# Fitting a nanobody to the helices and strand of a bacterial monooxygenase

This site on a bacterial antibiotic biosynthesis monooxygenase poses a mixed chemical problem. Helices and a neighboring strand put acidic, basic and oily side chains close together, and a binder has to accommodate them all. Every structure and outcome here comes from computation, not measurement.

The target sequence: MTEPRLVIWVEFTLQPGTREQFLDSVKRNAASSVQGEPGCRRFDVMVPQDGEDTVNLYEIYDDEAAFQAHLQTPHFAKFKSTVTEMILDQKIARLNVWENV

The starting nanobody: QVQLQESGGGLVQAGGSLRLSCAVSGSGIIIRETDWYRQAPGKQRELVASLTDGGVTYYADSVKGRFTITRDNAKNTVYLQMNSLKPEDTAVYYCHAEISSVSDPPLERPYWGQGTQVTVSS

Modelled complex:
């Protein structure tokens, strides 16, 4: 039996006026994650249709070990260092993929 | 209210060691992640080490094998053990944490200490 893939859902609330800079940094992290991490299956960067200072992430990893490996990468560290002062708060949820259609 | 207070900085000769401490105060808190950053004069702040509440660590390449981040959960205190110090380690070191309230655990907010100076003489 195959273990379900792990979804990481993130909601960032950002300092006013920083979303464009945040998006520039997170898109590089997303690209490096998908291209360079065997366990990162998907990394979507999204903006809510009616929010000014929010960004949402939809990330799919093979499992928790793959997510922990992501947290240890140089590209994640660079992203984190660049954006830390832009973040007012964040919410993080973990979900298991129930059904791949 | 949440406060982070660093201590343990100072002047040390190259090759020496220091241990930085970051005491986290506040009631009803959950410490999700703790980090050490440093900033040398004229340079941008850089991430040095991270420790998640799941025990996962990160170290910048420049400090791997020399620095160790640990946490004492009973004291809500994070440590950075710095061995084999070099002049290029000279910086102000900042503690940073992502902290939730027990009343809304998924909501994490960042907190910073005021920094502690580390000076490594040659």

Numbering is sequential along each chain, with no antibody scheme, and all mutations are in the nanobody. At the start, its CDR1 loop pairs with target Lys80, CDR2 and the framework rest on the helices, and CDR3 follows the strand.

## 1. Positions 50 and 106

Do glutamate in place of Ser50 and threonine in place of Pro106 make a stronger binder or a weaker one? A weaker one, by prediction. Ser50 grazes target Lys80, and Pro106 brushes the strand. The variant has no reliable pose, so the contacts cannot explain the loss, and the starting design stays.

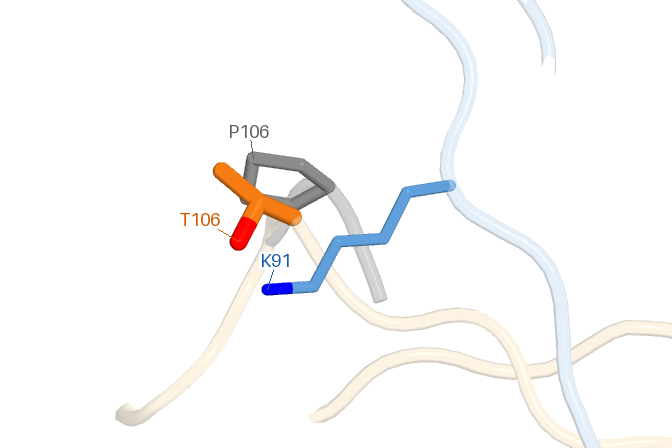
Threonine in place of Pro106, overlaid on the earlier pose near target Lys91, with the old side chain gray, the new one orange and the target blue. Throughout, dashed lines are the polar contacts of just the one model drawn; the discussion ignores those that don't recur across predictions.

## 2. Position 32

Is binding worse with tyrosine in place of Arg32? Yes, it is predicted to be far worse. This CDR1 arginine has no lasting contact with the target, yet the variant cannot be placed confidently. The contacts offer no explanation.

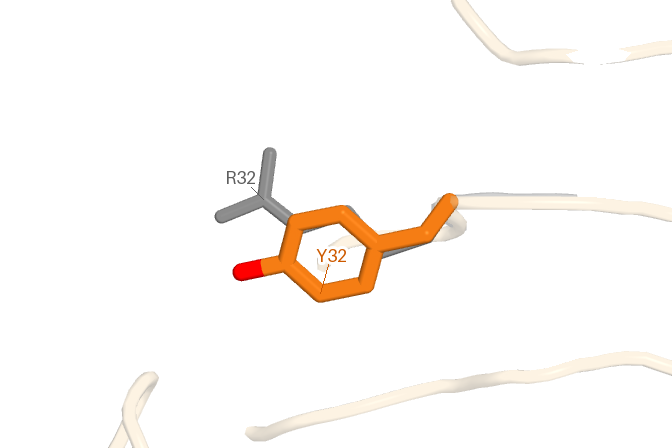
Tyrosine in place of Arg32, overlaid on the earlier pose, with no target residue close enough to draw.

## 3. Positions 54 and 108

What do arginine in place of Gly54 and tyrosine in place of Glu108 do to affinity? They raise it in the model, and both carry forward. Where glycine made no steady contact, Arg54 forms a salt bridge with target Glu64, despite the like charge of target Arg94 nearby. Tyr108 keeps the backbone hydrogen bond to target Gln90 and trades a side-chain hydrogen bond for packing on Gln90 and Ile92. Either could drive the gain, which comes even though Arg109 lets go of target Asp89.

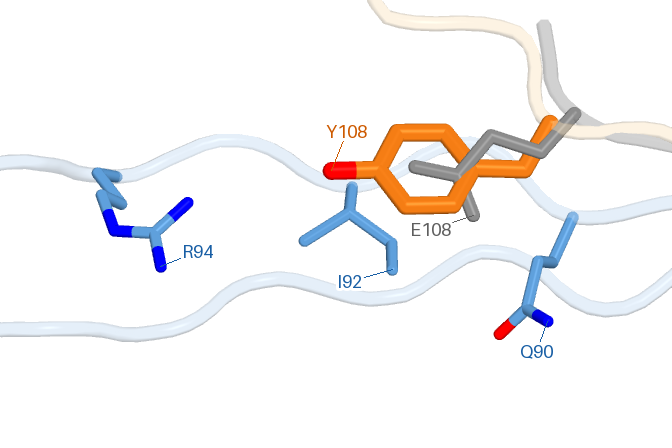
Tyrosine in place of Glu108, with target Gln90, Ile92 and Arg94.

## 4. Positions 33 and 50

Do aspartate in place of Glu33 and proline in place of Ser50 strengthen or weaken the best design so far? They weaken predicted binding greatly, leaving no dependable pose. Both original residues engage target Lys80, Glu33 by a salt bridge and Ser50 now by a hydrogen bond. Aspartate has less reach and proline may distort the backbone, but their effects cannot be separated.

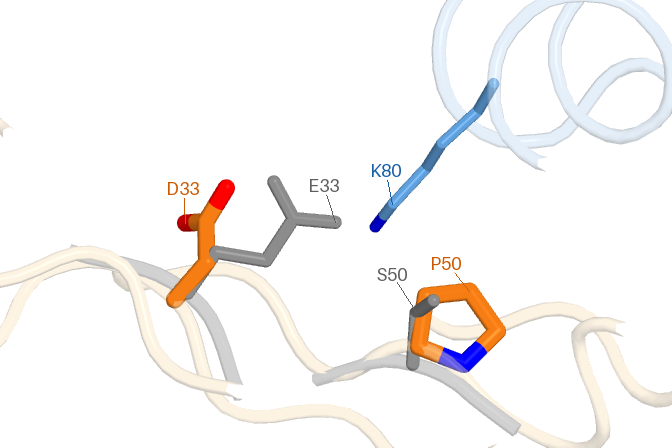
Aspartate in place of Glu33 and proline in place of Ser50, overlaid on the earlier pose near target Lys80.

## 5. Position 106

Does leucine in place of Pro106 make binding worse? No, it is computed to be better, and leucine stays. Both residues form a backbone hydrogen bond with target Ile92, while Arg109 regains its salt bridge to target Asp89. Perhaps the less constrained backbone lets CDR3 settle along the strand.

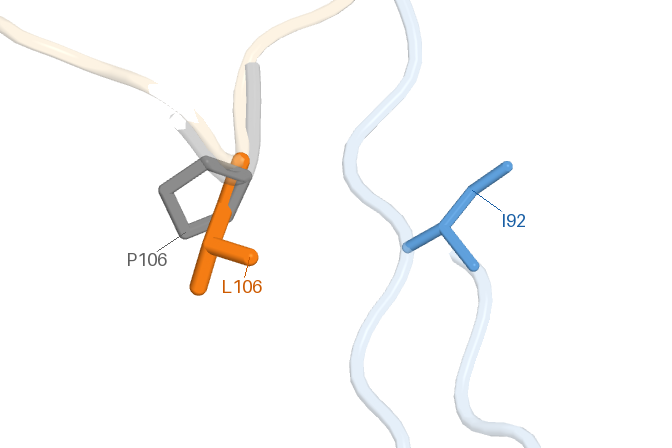
Leucine in place of Pro106, beside target Ile92.

## 6. Positions 54 and 108

How does affinity respond to glycine in place of Arg54 and leucine in place of Tyr108? It is predicted to fall. Glycine gives up the salt bridge to target Glu64 and packing on target Arg94. Leucine keeps the backbone bond but loses the ring's packing on target Gln90 and Ile92. Either loss could matter, and arginine and tyrosine both remain.

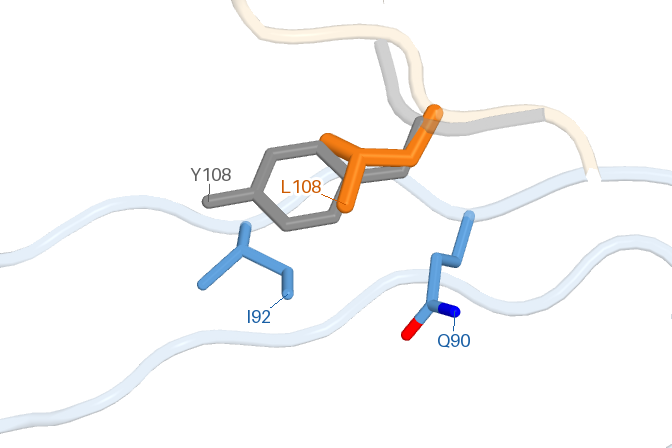
Leucine in place of Tyr108, with target Gln90 and Ile92.

## 7. Positions 58 and 110

With arginine in place of Tyr58 and glycine in place of Pro110, is the binder stronger or weaker? Much weaker in the model, with no settled pose. Tyr58 rests on target Ala77 and Pro110 on target Leu88. Both nonpolar contacts are put at risk, so neither mutation can be singled out.

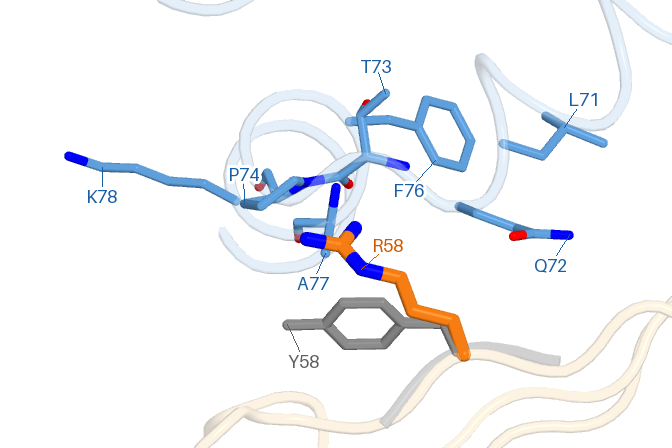
Arginine in place of Tyr58, overlaid on the earlier pose near target Gln72, Phe76 and Ala77.

## 8. Position 58

Is binding worse with only lysine in place of Tyr58? Yes, the prediction is far worse, and the pose is again uncertain. A flexible, charged chain is probably a poor substitute for a flat ring against the small methyl group of target Ala77.

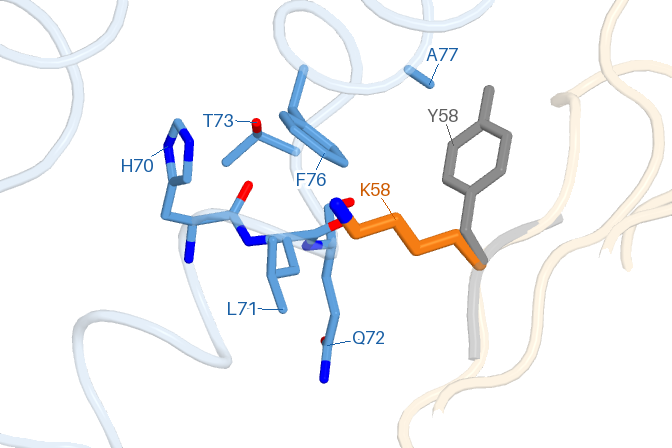
Lysine in place of Tyr58, overlaid on the earlier pose near target Gln72, Phe76 and Ala77.

## 9. Positions 50 and 106

What happens to affinity with lysine in place of Ser50 and aspartate in place of Leu106? The computed affinity drops sharply. Lys50 packs on target Phe76 and hydrogen bonds to the backbone of target Leu71, Asp106 keeps the backbone bond to target Ile92, and Glu98 gains a salt bridge to target Lys80. These gains do not explain the drop, though stripping water from either new charge may be costly.

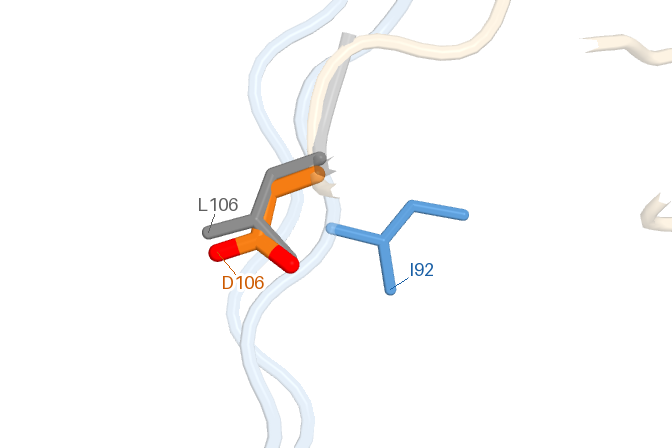
Aspartate in place of Leu106, beside target Ile92.

## 10. Position 58

Does glutamate in place of Tyr58 give a stronger binder or a weaker one? A far weaker one is predicted, with no trustworthy pose. Both signs of charge have now fared badly here, which suggests that the missing ring against target Ala77 matters more than the sign.

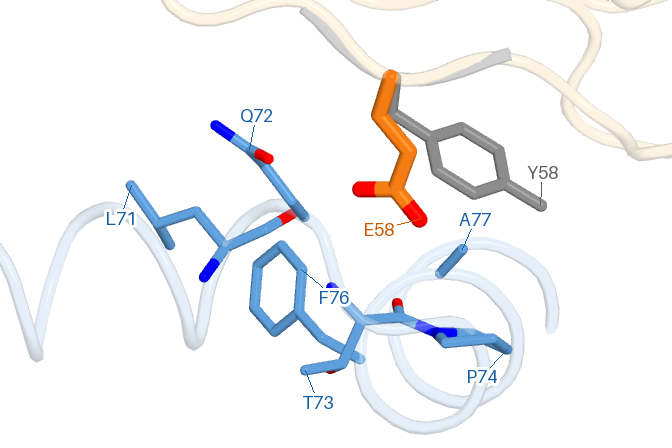
Glutamate in place of Tyr58, overlaid on the earlier pose near target Gln72, Phe76 and Ala77.

## 11. Position 107

Is asparagine in place of Leu107 worse for binding? Yes, far worse in the model, which finds no convincing pose. Leucine lies against target Asp89 and Lys91. A small, neutral amide may lose that packing while offering little in return.

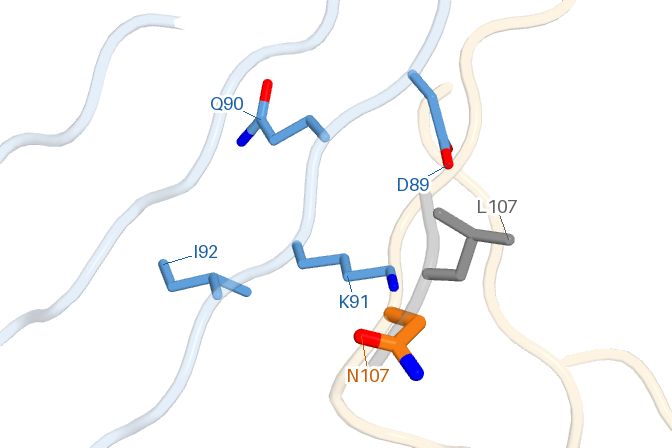
Asparagine in place of Leu107, with target Asp89, Gln90, Lys91 and Ile92.

## 12. Position 109

What does proline in place of Arg109 do to affinity? It cuts predicted affinity steeply and leaves the pose unresolved. Arginine packs on target Asp89 and forms a salt bridge with it. Proline has neither the reach nor the charge, and may also bend CDR3 unfavorably.

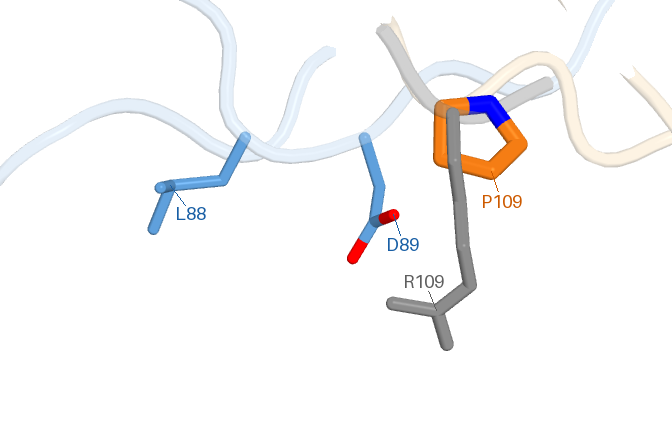
Proline in place of Arg109, overlaid on the earlier pose near target Leu88 and Asp89.

## 13. Position 107

Is the binder stronger or weaker with arginine in place of Leu107? Much stronger, by prediction, and this becomes the best design so far. Arginine still packs on target Asp89 and adds a salt bridge to it. That pairing appears to outweigh the like charge of target Lys91, the lost packing on that lysine, and a lost hydrogen bond from Glu98 to target Gln90.

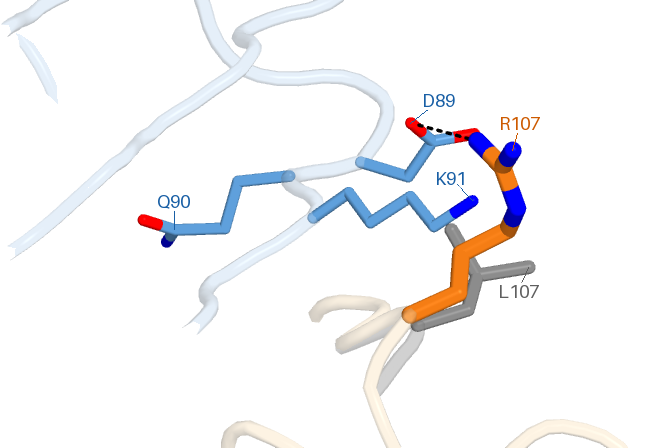
Arginine in place of Leu107, with target Asp89, Gln90 and Lys91.

## 14. Position 109

Does binding suffer with asparagine in place of Arg109? Yes, it is expected to be far worse, and no firm pose emerges. Arg109 now only skims target Leu88 and Asp89, so its contacts do not account for so large a loss.

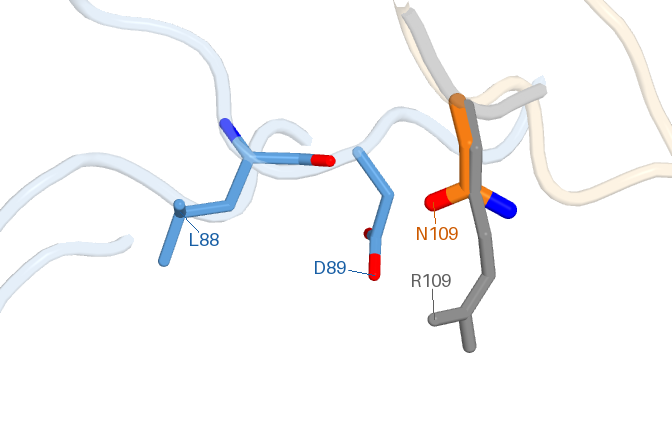
Asparagine in place of Arg109, overlaid on the earlier pose near target Leu88 and Asp89.

## 15. Positions 33 and 52

What do valine in place of Glu33 and phenylalanine in place of Thr52 do to affinity? They raise the modelled affinity, and both are kept. Threonine hardly reached target Leu71, whereas Phe52 packs on both Leu71 and Phe76, an oily patch suited to a ring. Val33 gives up the salt bridge to target Lys80, and Ser50 loses its hydrogen bond there, but Glu98 now pairs with that lysine and bonds to target Gln90. Asp53 also pairs with target Arg94. The credit belongs to the two mutations together.

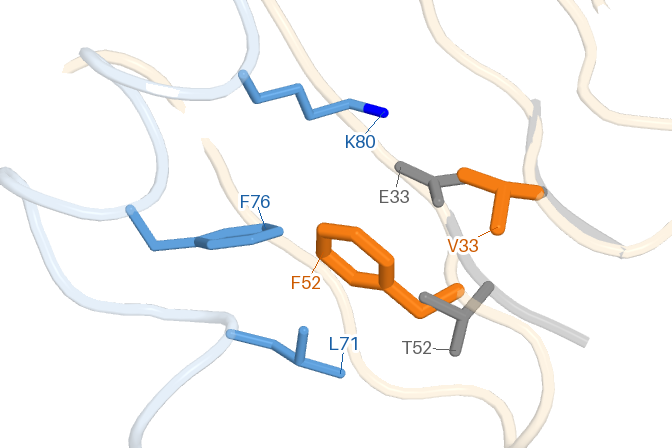
Phenylalanine in place of Thr52 and valine in place of Glu33, with target Leu71, Phe76 and Lys80.

## 16. Position 109

Does lysine in place of Arg109 make a stronger binder or a weaker one? Neither, as predicted binding is about the same, so arginine stays. Lysine has the same glancing contact with target Leu88 and Asp89. Nearby, packing on target Lys91 passes from Leu106 to Arg107.

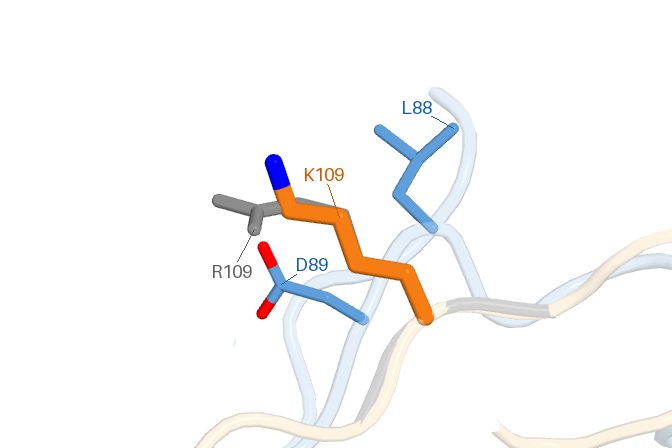
Lysine in place of Arg109, with target Leu88 and Asp89.

## 17. Position 109

Is binding worse with tyrosine in place of Arg109? No, it is computed to be roughly equivalent, and arginine again stays. Tyrosine packs on target Asp89 where arginine only brushed it. Positive charge seems dispensable here. Size may matter more, given proline and asparagine, though those were tried in earlier designs.

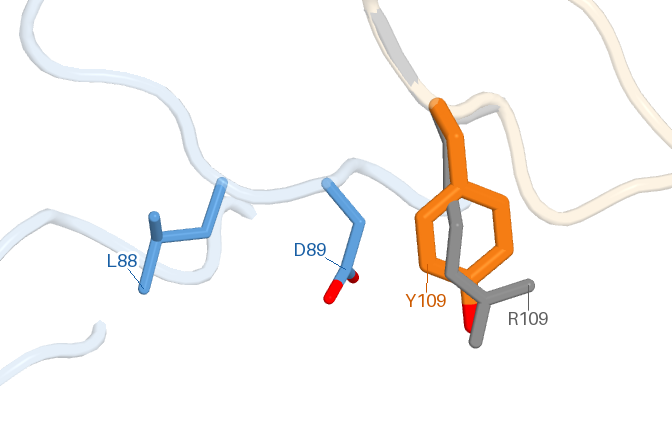
Tyrosine in place of Arg109, with target Leu88 and Asp89.

## What this target wants

The best design overall comes from trial 15 and carries Val33, Phe52, Arg54, Leu106, Arg107 and Tyr108. It has a confidently modelled interface and is predicted to bind far better than the start.

Its sequence: QVQLQESGGGLVQAGGSLRLSCAVSGSGIIIRVTDWYRQAPGKQRELVASLFDRGVTYYADSVKGRFTITRDNAKNTVYLQMNSLKPEDTAVYYCHAEISSVSDPLRYRPYWGQGTQVTVSS

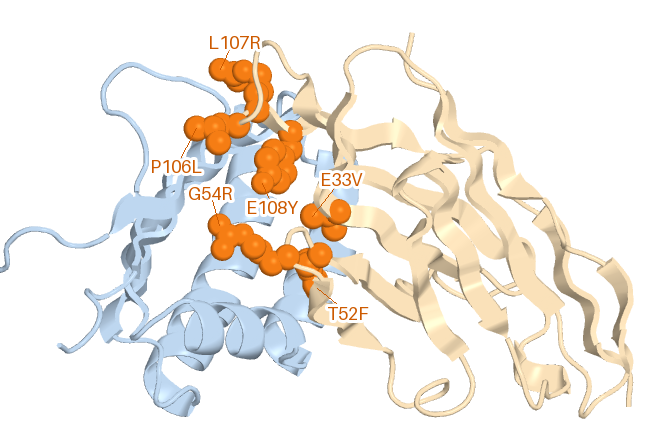
The final complex, with the target pale blue, the nanobody pale orange and the side chains that differ from the start as orange spheres.

Along the strand, the predictions favor backbone hydrogen bonds from nanobody positions 106 and 108 to target Ile92 and Gln90, with leucine at 106 and arginine at 107 to meet target Asp89. Position 109 accepts arginine, lysine or tyrosine.

On the helices, they favor keeping Tyr58 against target Ala77. Phe52 on target Leu71 and Phe76 also features, as do Arg54 opposite target Glu64 and Tyr108 on the strand, though each arrived with a second mutation. Nanobody Asp35 and Glu98 pair with target Lys80, while framework residues Tyr37, Arg45, Leu47 and Trp112 cover the helix from target Ala77 to Glu85.

The predictions argue against lysine or glutamate at 58, asparagine at 107, proline or asparagine at 109, and tyrosine at 32. Replacing Ser50 also calls for caution, since every variant that does so ranks lower, although always alongside another mutation.